Side-chain substitutions in a minibinder for a chalcone isomerase domain protein

The target was a chalcone isomerase domain-containing protein from Betaproteobacteria, possibly represented here by a single domain.

Target sequence: MKRLLMAAVLFAASAFAHAVPDVLRQSGAEWTRWGSGEMSWFGFTLYRATLWVAAARPGVDLPANVPTALQLDYRRDIARDRLVQASLDEMRRLGASDTQLQRWEGDLRRVFPDVKDGESIVGVHYPGRGASFFHRGRPNGEIADADFARLFFAIWLDPRSSQPGLRAALLERPAL

Its binding site combined a hydrophobic patch, rich in aromatic side chains, with a neighboring polar region that included two arginines. The binder was a helical miniprotein of 73 residues.

Starting binder sequence: MTLRELLNGEPEARREFLKIADINFDTEEDVDELLRYIYRLFRADGVDAEEARRAVRRLRRAIREFQAARAAQ

The two are predicted to dock like this:
């Protein structure tokens, strides 16, 4: 496939980002698209994020005790080290201890890949249990640590998020 | 952070800019793309060409210093 066709297909696939990722559909839960937004910086789109929720209750706020998933569709190449460092920095800002960060650095290096423009990571939060990670629809590892999962997903969803506009877009209730 | 804060060299704006630039623009080609775009934003905001060029040169130097400091860790 020529590069122009690949770019057009990836752009069209982004337009279809509302479809449930296969990895979530295969989990056996019913997943609802909650909200989505872009991490934009000086007009560059760095990635698009979509929040999925394993519950179908129209008209209620985001349920607290059900699995959620964050689908990150990247628009730039990003090295693993940079993903890991950015995550650790944000979790420290959100209250992670030095001891937790030292433990979790190894875990993050295991579950994060180098990412290329047009690729996706899906992280699934199982409240009270941990998180599972997928890269390009394939399992990339699990971190069975409830405190890790809580703080990792807080990067996007906590009121103290460094990107309050993206947070608001992710938490916007579905129109239907 | 605002474009004006970045132009004025405000320390918080510079730190935020450098962190995001380091994550997302890691080759010299990527940095060139970023800084050409930032130049255009300055000009669209009414900054004259010489001031915009000086500001972009300062940002490039700051990016190189940030990268060098990280590599030395």

On the target, Trp41, Phe42, Phe44 and Leu46 formed the patch. Arg76 and Ile78 lay in a loop, and Arg82, Gln85, Ala86 and Asp89 along a helix. All structures here were predicted, and every outcome was calculated from them rather than measured.

The first step was D22Y, in the binder's second helix, where Asp22 formed a salt bridge with the target's Arg82. The calculation favored the substitution, and it became the running best. Tyr22 lay against Arg82 and hydrogen-bonded to it, including through the backbone. Meanwhile the binder's Arg70 traded an approach to the like-charged Arg82 for a salt bridge with the target's Asp89. Either change could have contributed.

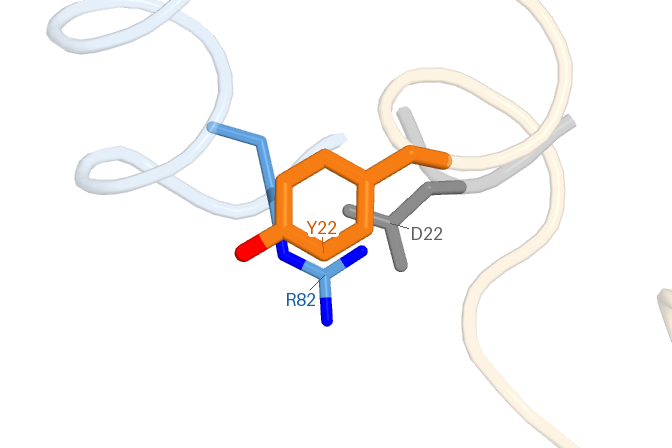
D22Y beside the target's Arg82, with the old side chain in gray, the new one in orange and target residues in blue. These views use one predicted model apiece and draw its polar contacts as dashes; the text follows the consensus of the predictions, so the two can differ.

Next came F25V, in the loop after the binder's second helix. Phe25 touched the target's Trp41, Phe44 and Arg76. The variant scored far below the running best and was set aside. It could not be placed on the target with confidence, perhaps because valine, although hydrophobic, was too short to span the surface the ring had covered.

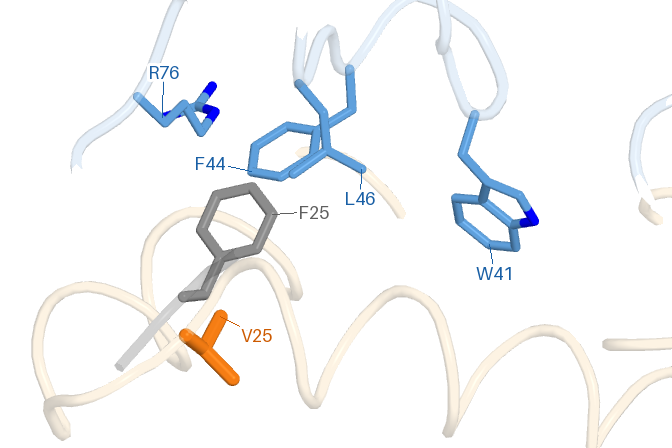
F25V with the target's Trp41, Phe44, Leu46 and Arg76.

I23V removed one carbon from a second-helix side chain that rested on the target's Ala86. This was predicted to boost binding and was carried forward. Val23 met the target's Ile78 instead, while hydrogen bonds were lost from binder Tyr22 to target Arg82 and from binder Arg70 to target Gln85. The backbone bond at Tyr22 survived. A better fit for the smaller side chain may have outweighed the losses.

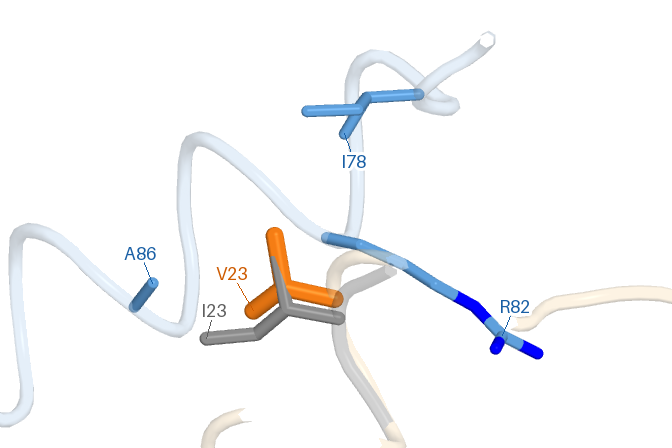
I23V among the target's Ile78, Arg82 and Ala86.

In the binder's first helix, L3I altered a leucine in contact with the target's Phe42. The variant scored about level with the running best and was not kept. Ile3 reached the same ring, suggesting that the position of the branch mattered little.

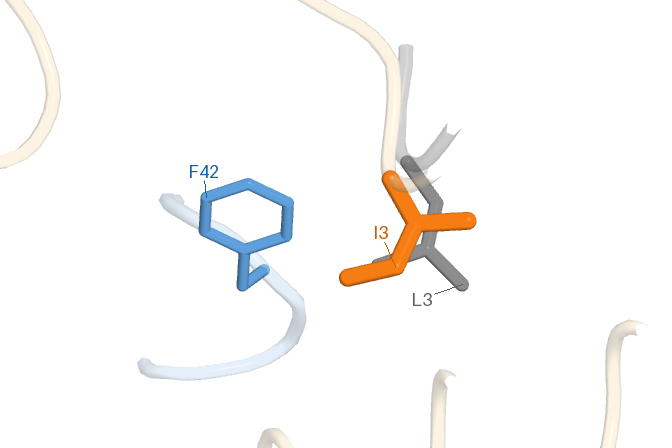
L3I next to the target's Phe42.

L41M changed another leucine touching the target's Phe42, this time from the third helix. Predicted binding was essentially unchanged, so leucine stayed. Met41 preserved the contact, as might be expected of a flexible, nonpolar side chain of similar size.

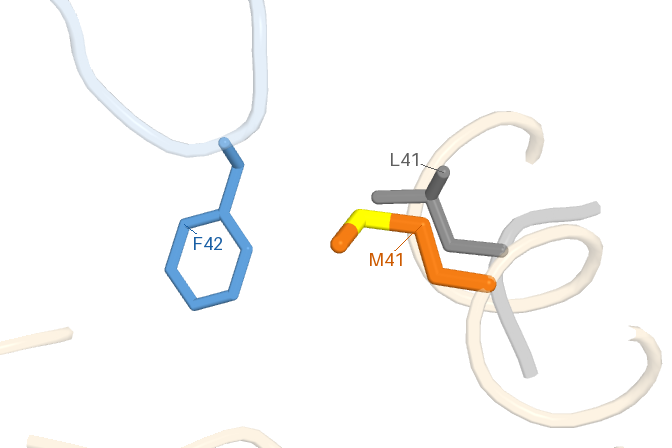
L41M next to the target's Phe42.

The following step, Y22Q, replaced the tyrosine that leaned on the target's Arg82 and shared a backbone hydrogen bond with it. The calculation strongly disfavored this substitution, and it was dropped. No reliable bound arrangement emerged. Glutamine offered hydrogen-bonding groups but no ring, so the broad face that tyrosine presented to arginine was plausibly what it lacked.

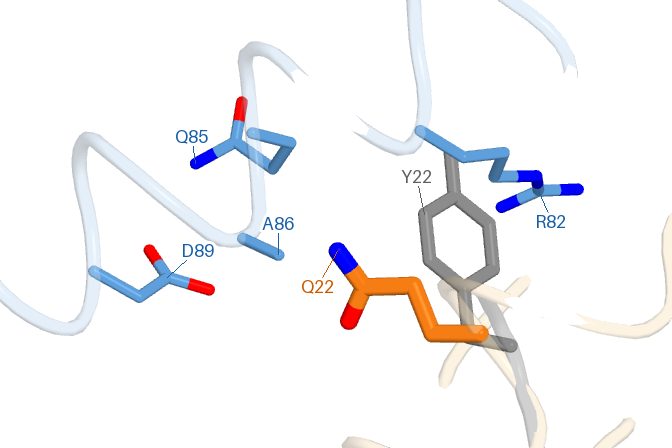
Y22Q with the target's Arg82, Gln85, Ala86 and Asp89.

L34F put an aromatic ring in the third helix, where Leu34 sat against the target's Trp41 and Phe44. It was predicted to diminish binding sharply, and leucine was retained. The model of the complex was too uncertain to read contacts from, but a larger, more rigid side chain may have crowded the target's rings.

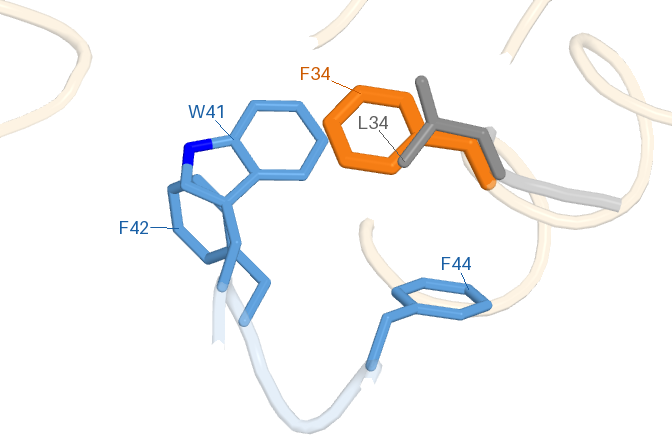
L34F, overlaid on the earlier design's pose, with the target's Trp41, Phe42 and Phe44.

At the binder's amino terminus, M1L exchanged a loop methionine that touched the target's Phe42. This variant scored below the running best and was discarded. Leu1 still touched Phe42, so the contacts did not explain the decline.

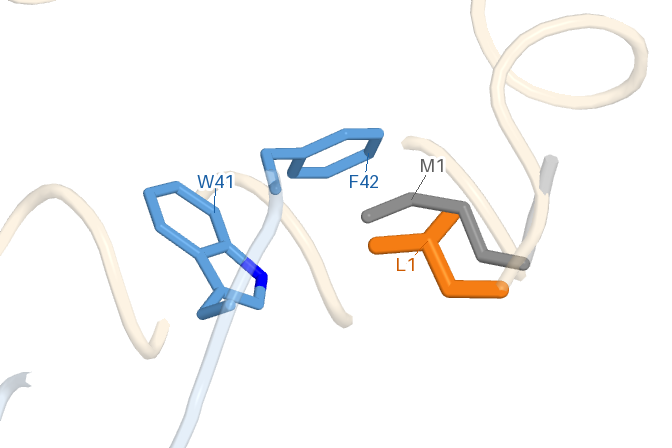
M1L near the target's Trp41 and Phe42.

F25Q placed a neutral polar side chain where the binder's Phe25 met the target's Trp41, Phe44 and Arg76. It was expected to hurt binding badly and was not adopted. The prediction gave no trustworthy placement. Like valine, glutamine probably failed to replace the ring's surface, and burying its amide could have added a cost.

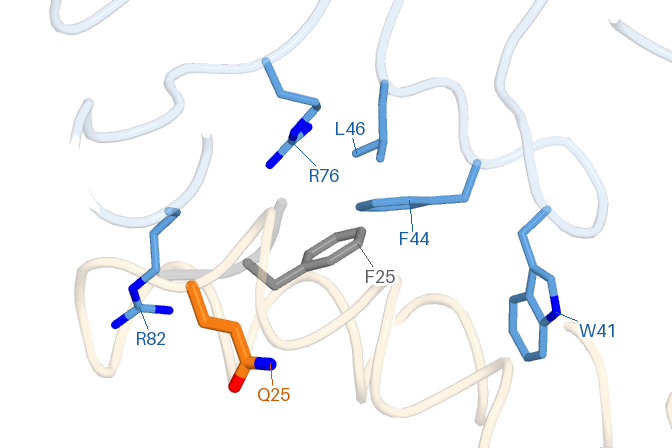
F25Q with the target's Trp41, Phe44, Leu46, Arg76 and Arg82.

F25E then introduced a negative charge at the same junction of the target's aromatic patch and Arg76. The result fell far below the running best, leaving Phe25 in place. Again there was no dependable complex. Glutamate could in principle have paired with Arg76, but nonpolar, polar and charged replacements had now all fared poorly, which pointed to loss of the large ring as the shared cause.

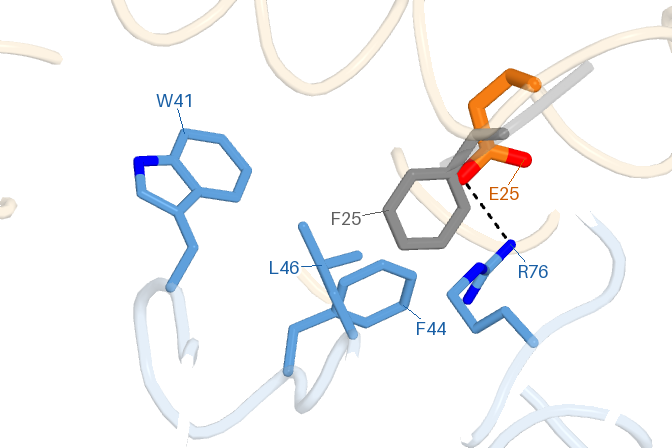
F25E with the target's Trp41, Phe44, Leu46 and Arg76.

Y22D restored the starting aspartate in place of the tyrosine lying along the target's Arg82. The reversal was heavily disfavored by the calculation, so tyrosine remained. Asp22 recovered its salt bridge but lacked the packing and backbone hydrogen bond, and the binder's Arg70 again pressed against Arg82. Together with Y22Q, this suggested that an aromatic face suited the position better than polarity or opposite charge alone.

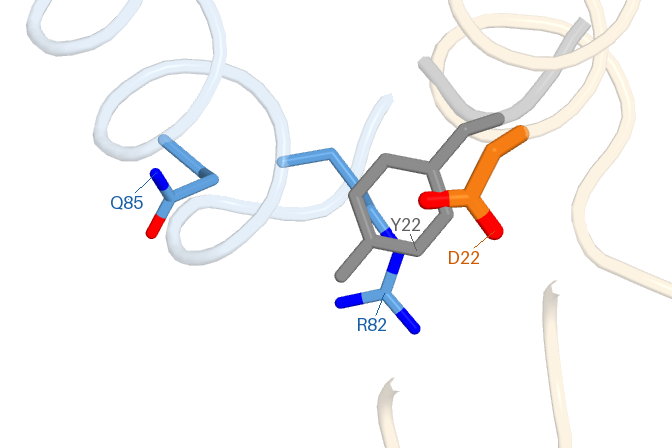
Y22D beside the target's Arg82 and Gln85.

In the second helix, F17V replaced a phenylalanine that contacted the target's Trp41 and Phe42. A large loss of binding was predicted, and the variant was set aside. Val17 reached only Trp41, and its neighbors' contacts shifted too. The binder's Leu3 and Ile38 lost Phe42, its Phe25 lost Trp41, and its Leu6 and Ile38 gained Trp41. The ring therefore seemed to organize the surrounding hydrophobic cluster.

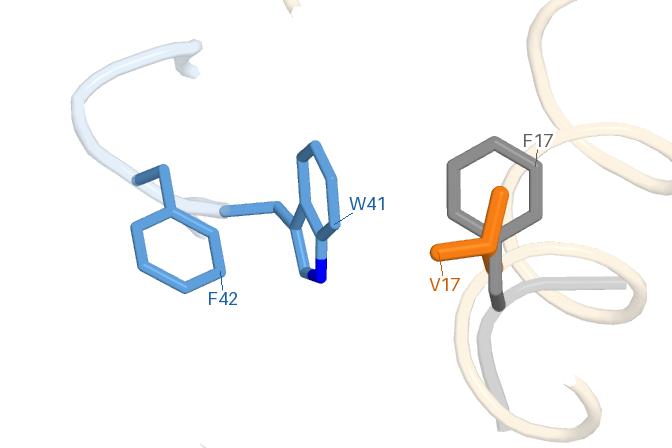
F17V with the target's Trp41 and Phe42.

Y37Q changed a third-helix tyrosine that rested against the target's Phe42 and Phe44. The variant scored far above the running best and took its place. Gln37 kept the Phe44 contact and hydrogen-bonded to the backbone of Phe42. Tyr37 had made such a bond in the starting model but lacked it by this step. The slimmer, more flexible glutamine may have reached that backbone with better geometry.

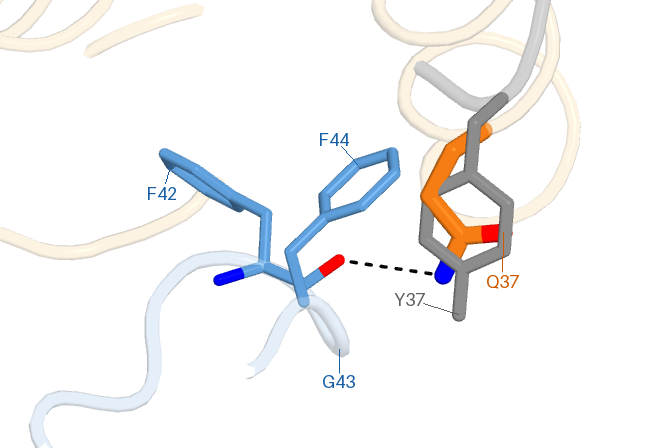
Y37Q with the target's Phe42, Gly43 and Phe44.

E29R reversed the charge of a third-helix residue that had no consistent contact with the target. The calculation was indifferent, and glutamate was kept. Arg29 found no lasting partner either, which probably explained the lack of effect.

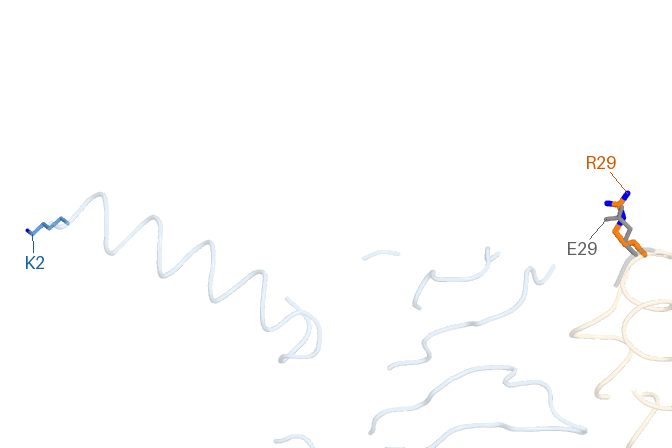
E29R shown with the target's Lys2.

D26P placed proline in the binder loop where Asp26 touched the target's Arg82 and formed a salt bridge with it. The substitution was expected neither to help nor to hurt, and was not carried forward. Pro26 only grazed Arg82. The salt bridge may have been worth little, or a stiffer loop may have offset its loss.

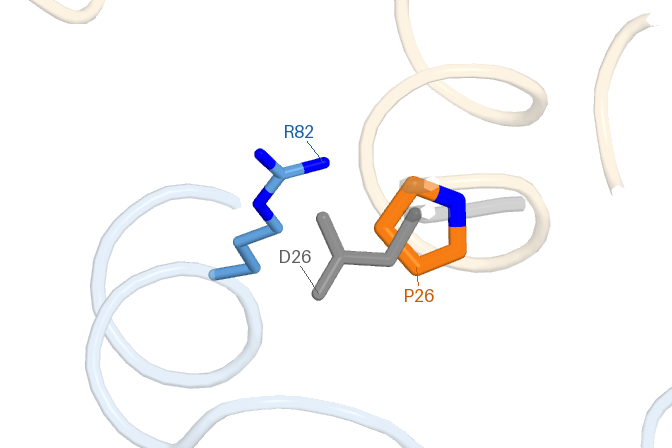
D26P beside the target's Arg82.

L34V shortened the third-helix leucine lying against the target's Trp41 and Phe44. It scored about even with the running best, which stayed unchanged. Val34 maintained both contacts. Set beside L34F, this suggested that the position tolerated a smaller aliphatic side chain more readily than a bulky ring.

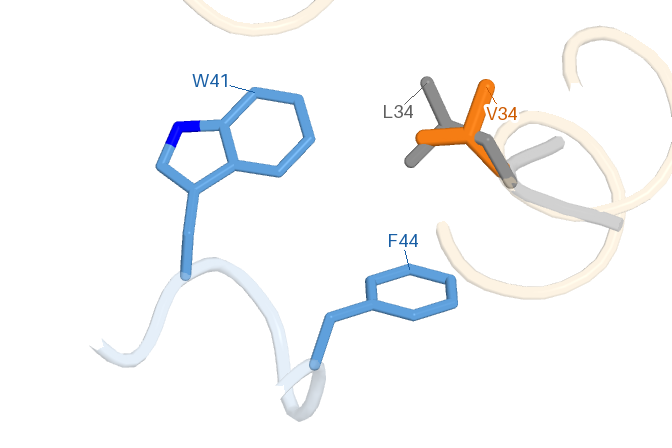
L34V with the target's Trp41 and Phe44.

The best design overall carried D22Y, I23V and Y37Q. It scored far above the starting design, and its interface was predicted with confidence.

Final binder sequence: MTLRELLNGEPEARREFLKIAYVNFDTEEDVDELLRQIYRLFRADGVDAEEARRAVRRLRRAIREFQAARAAQ

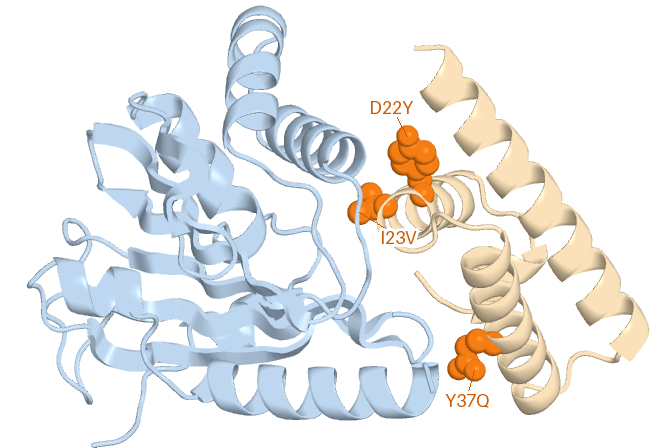
The whole final complex, with the target in pale blue, the binder in pale orange and the side chains that differ from the start as orange spheres.

Taken together, the predictions favored a binder that covered the target's aromatic patch with phenylalanines at positions 17 and 25. Around them, the binder's position 34 accepted leucine or valine, position 3 leucine or isoleucine, and position 41 leucine or methionine, while position 1 did better with methionine than leucine. The calculation also preferred tyrosine at 22 against the target's Arg82, valine at 23 against its Ile78, and glutamine at 37 bonded to its Phe42 backbone. In the final model, the binder's Asn24, Asp30 and Glu33 made polar contacts with the target's Arg76, although none was varied.

The changes to avoid, by these predictions, were replacing the rings at binder positions 17, 22 and 25 with smaller nonaromatic side chains, and putting phenylalanine at 34. At both 22 and 25, an acidic residue was a poor substitute for a ring, even with a target arginine close by.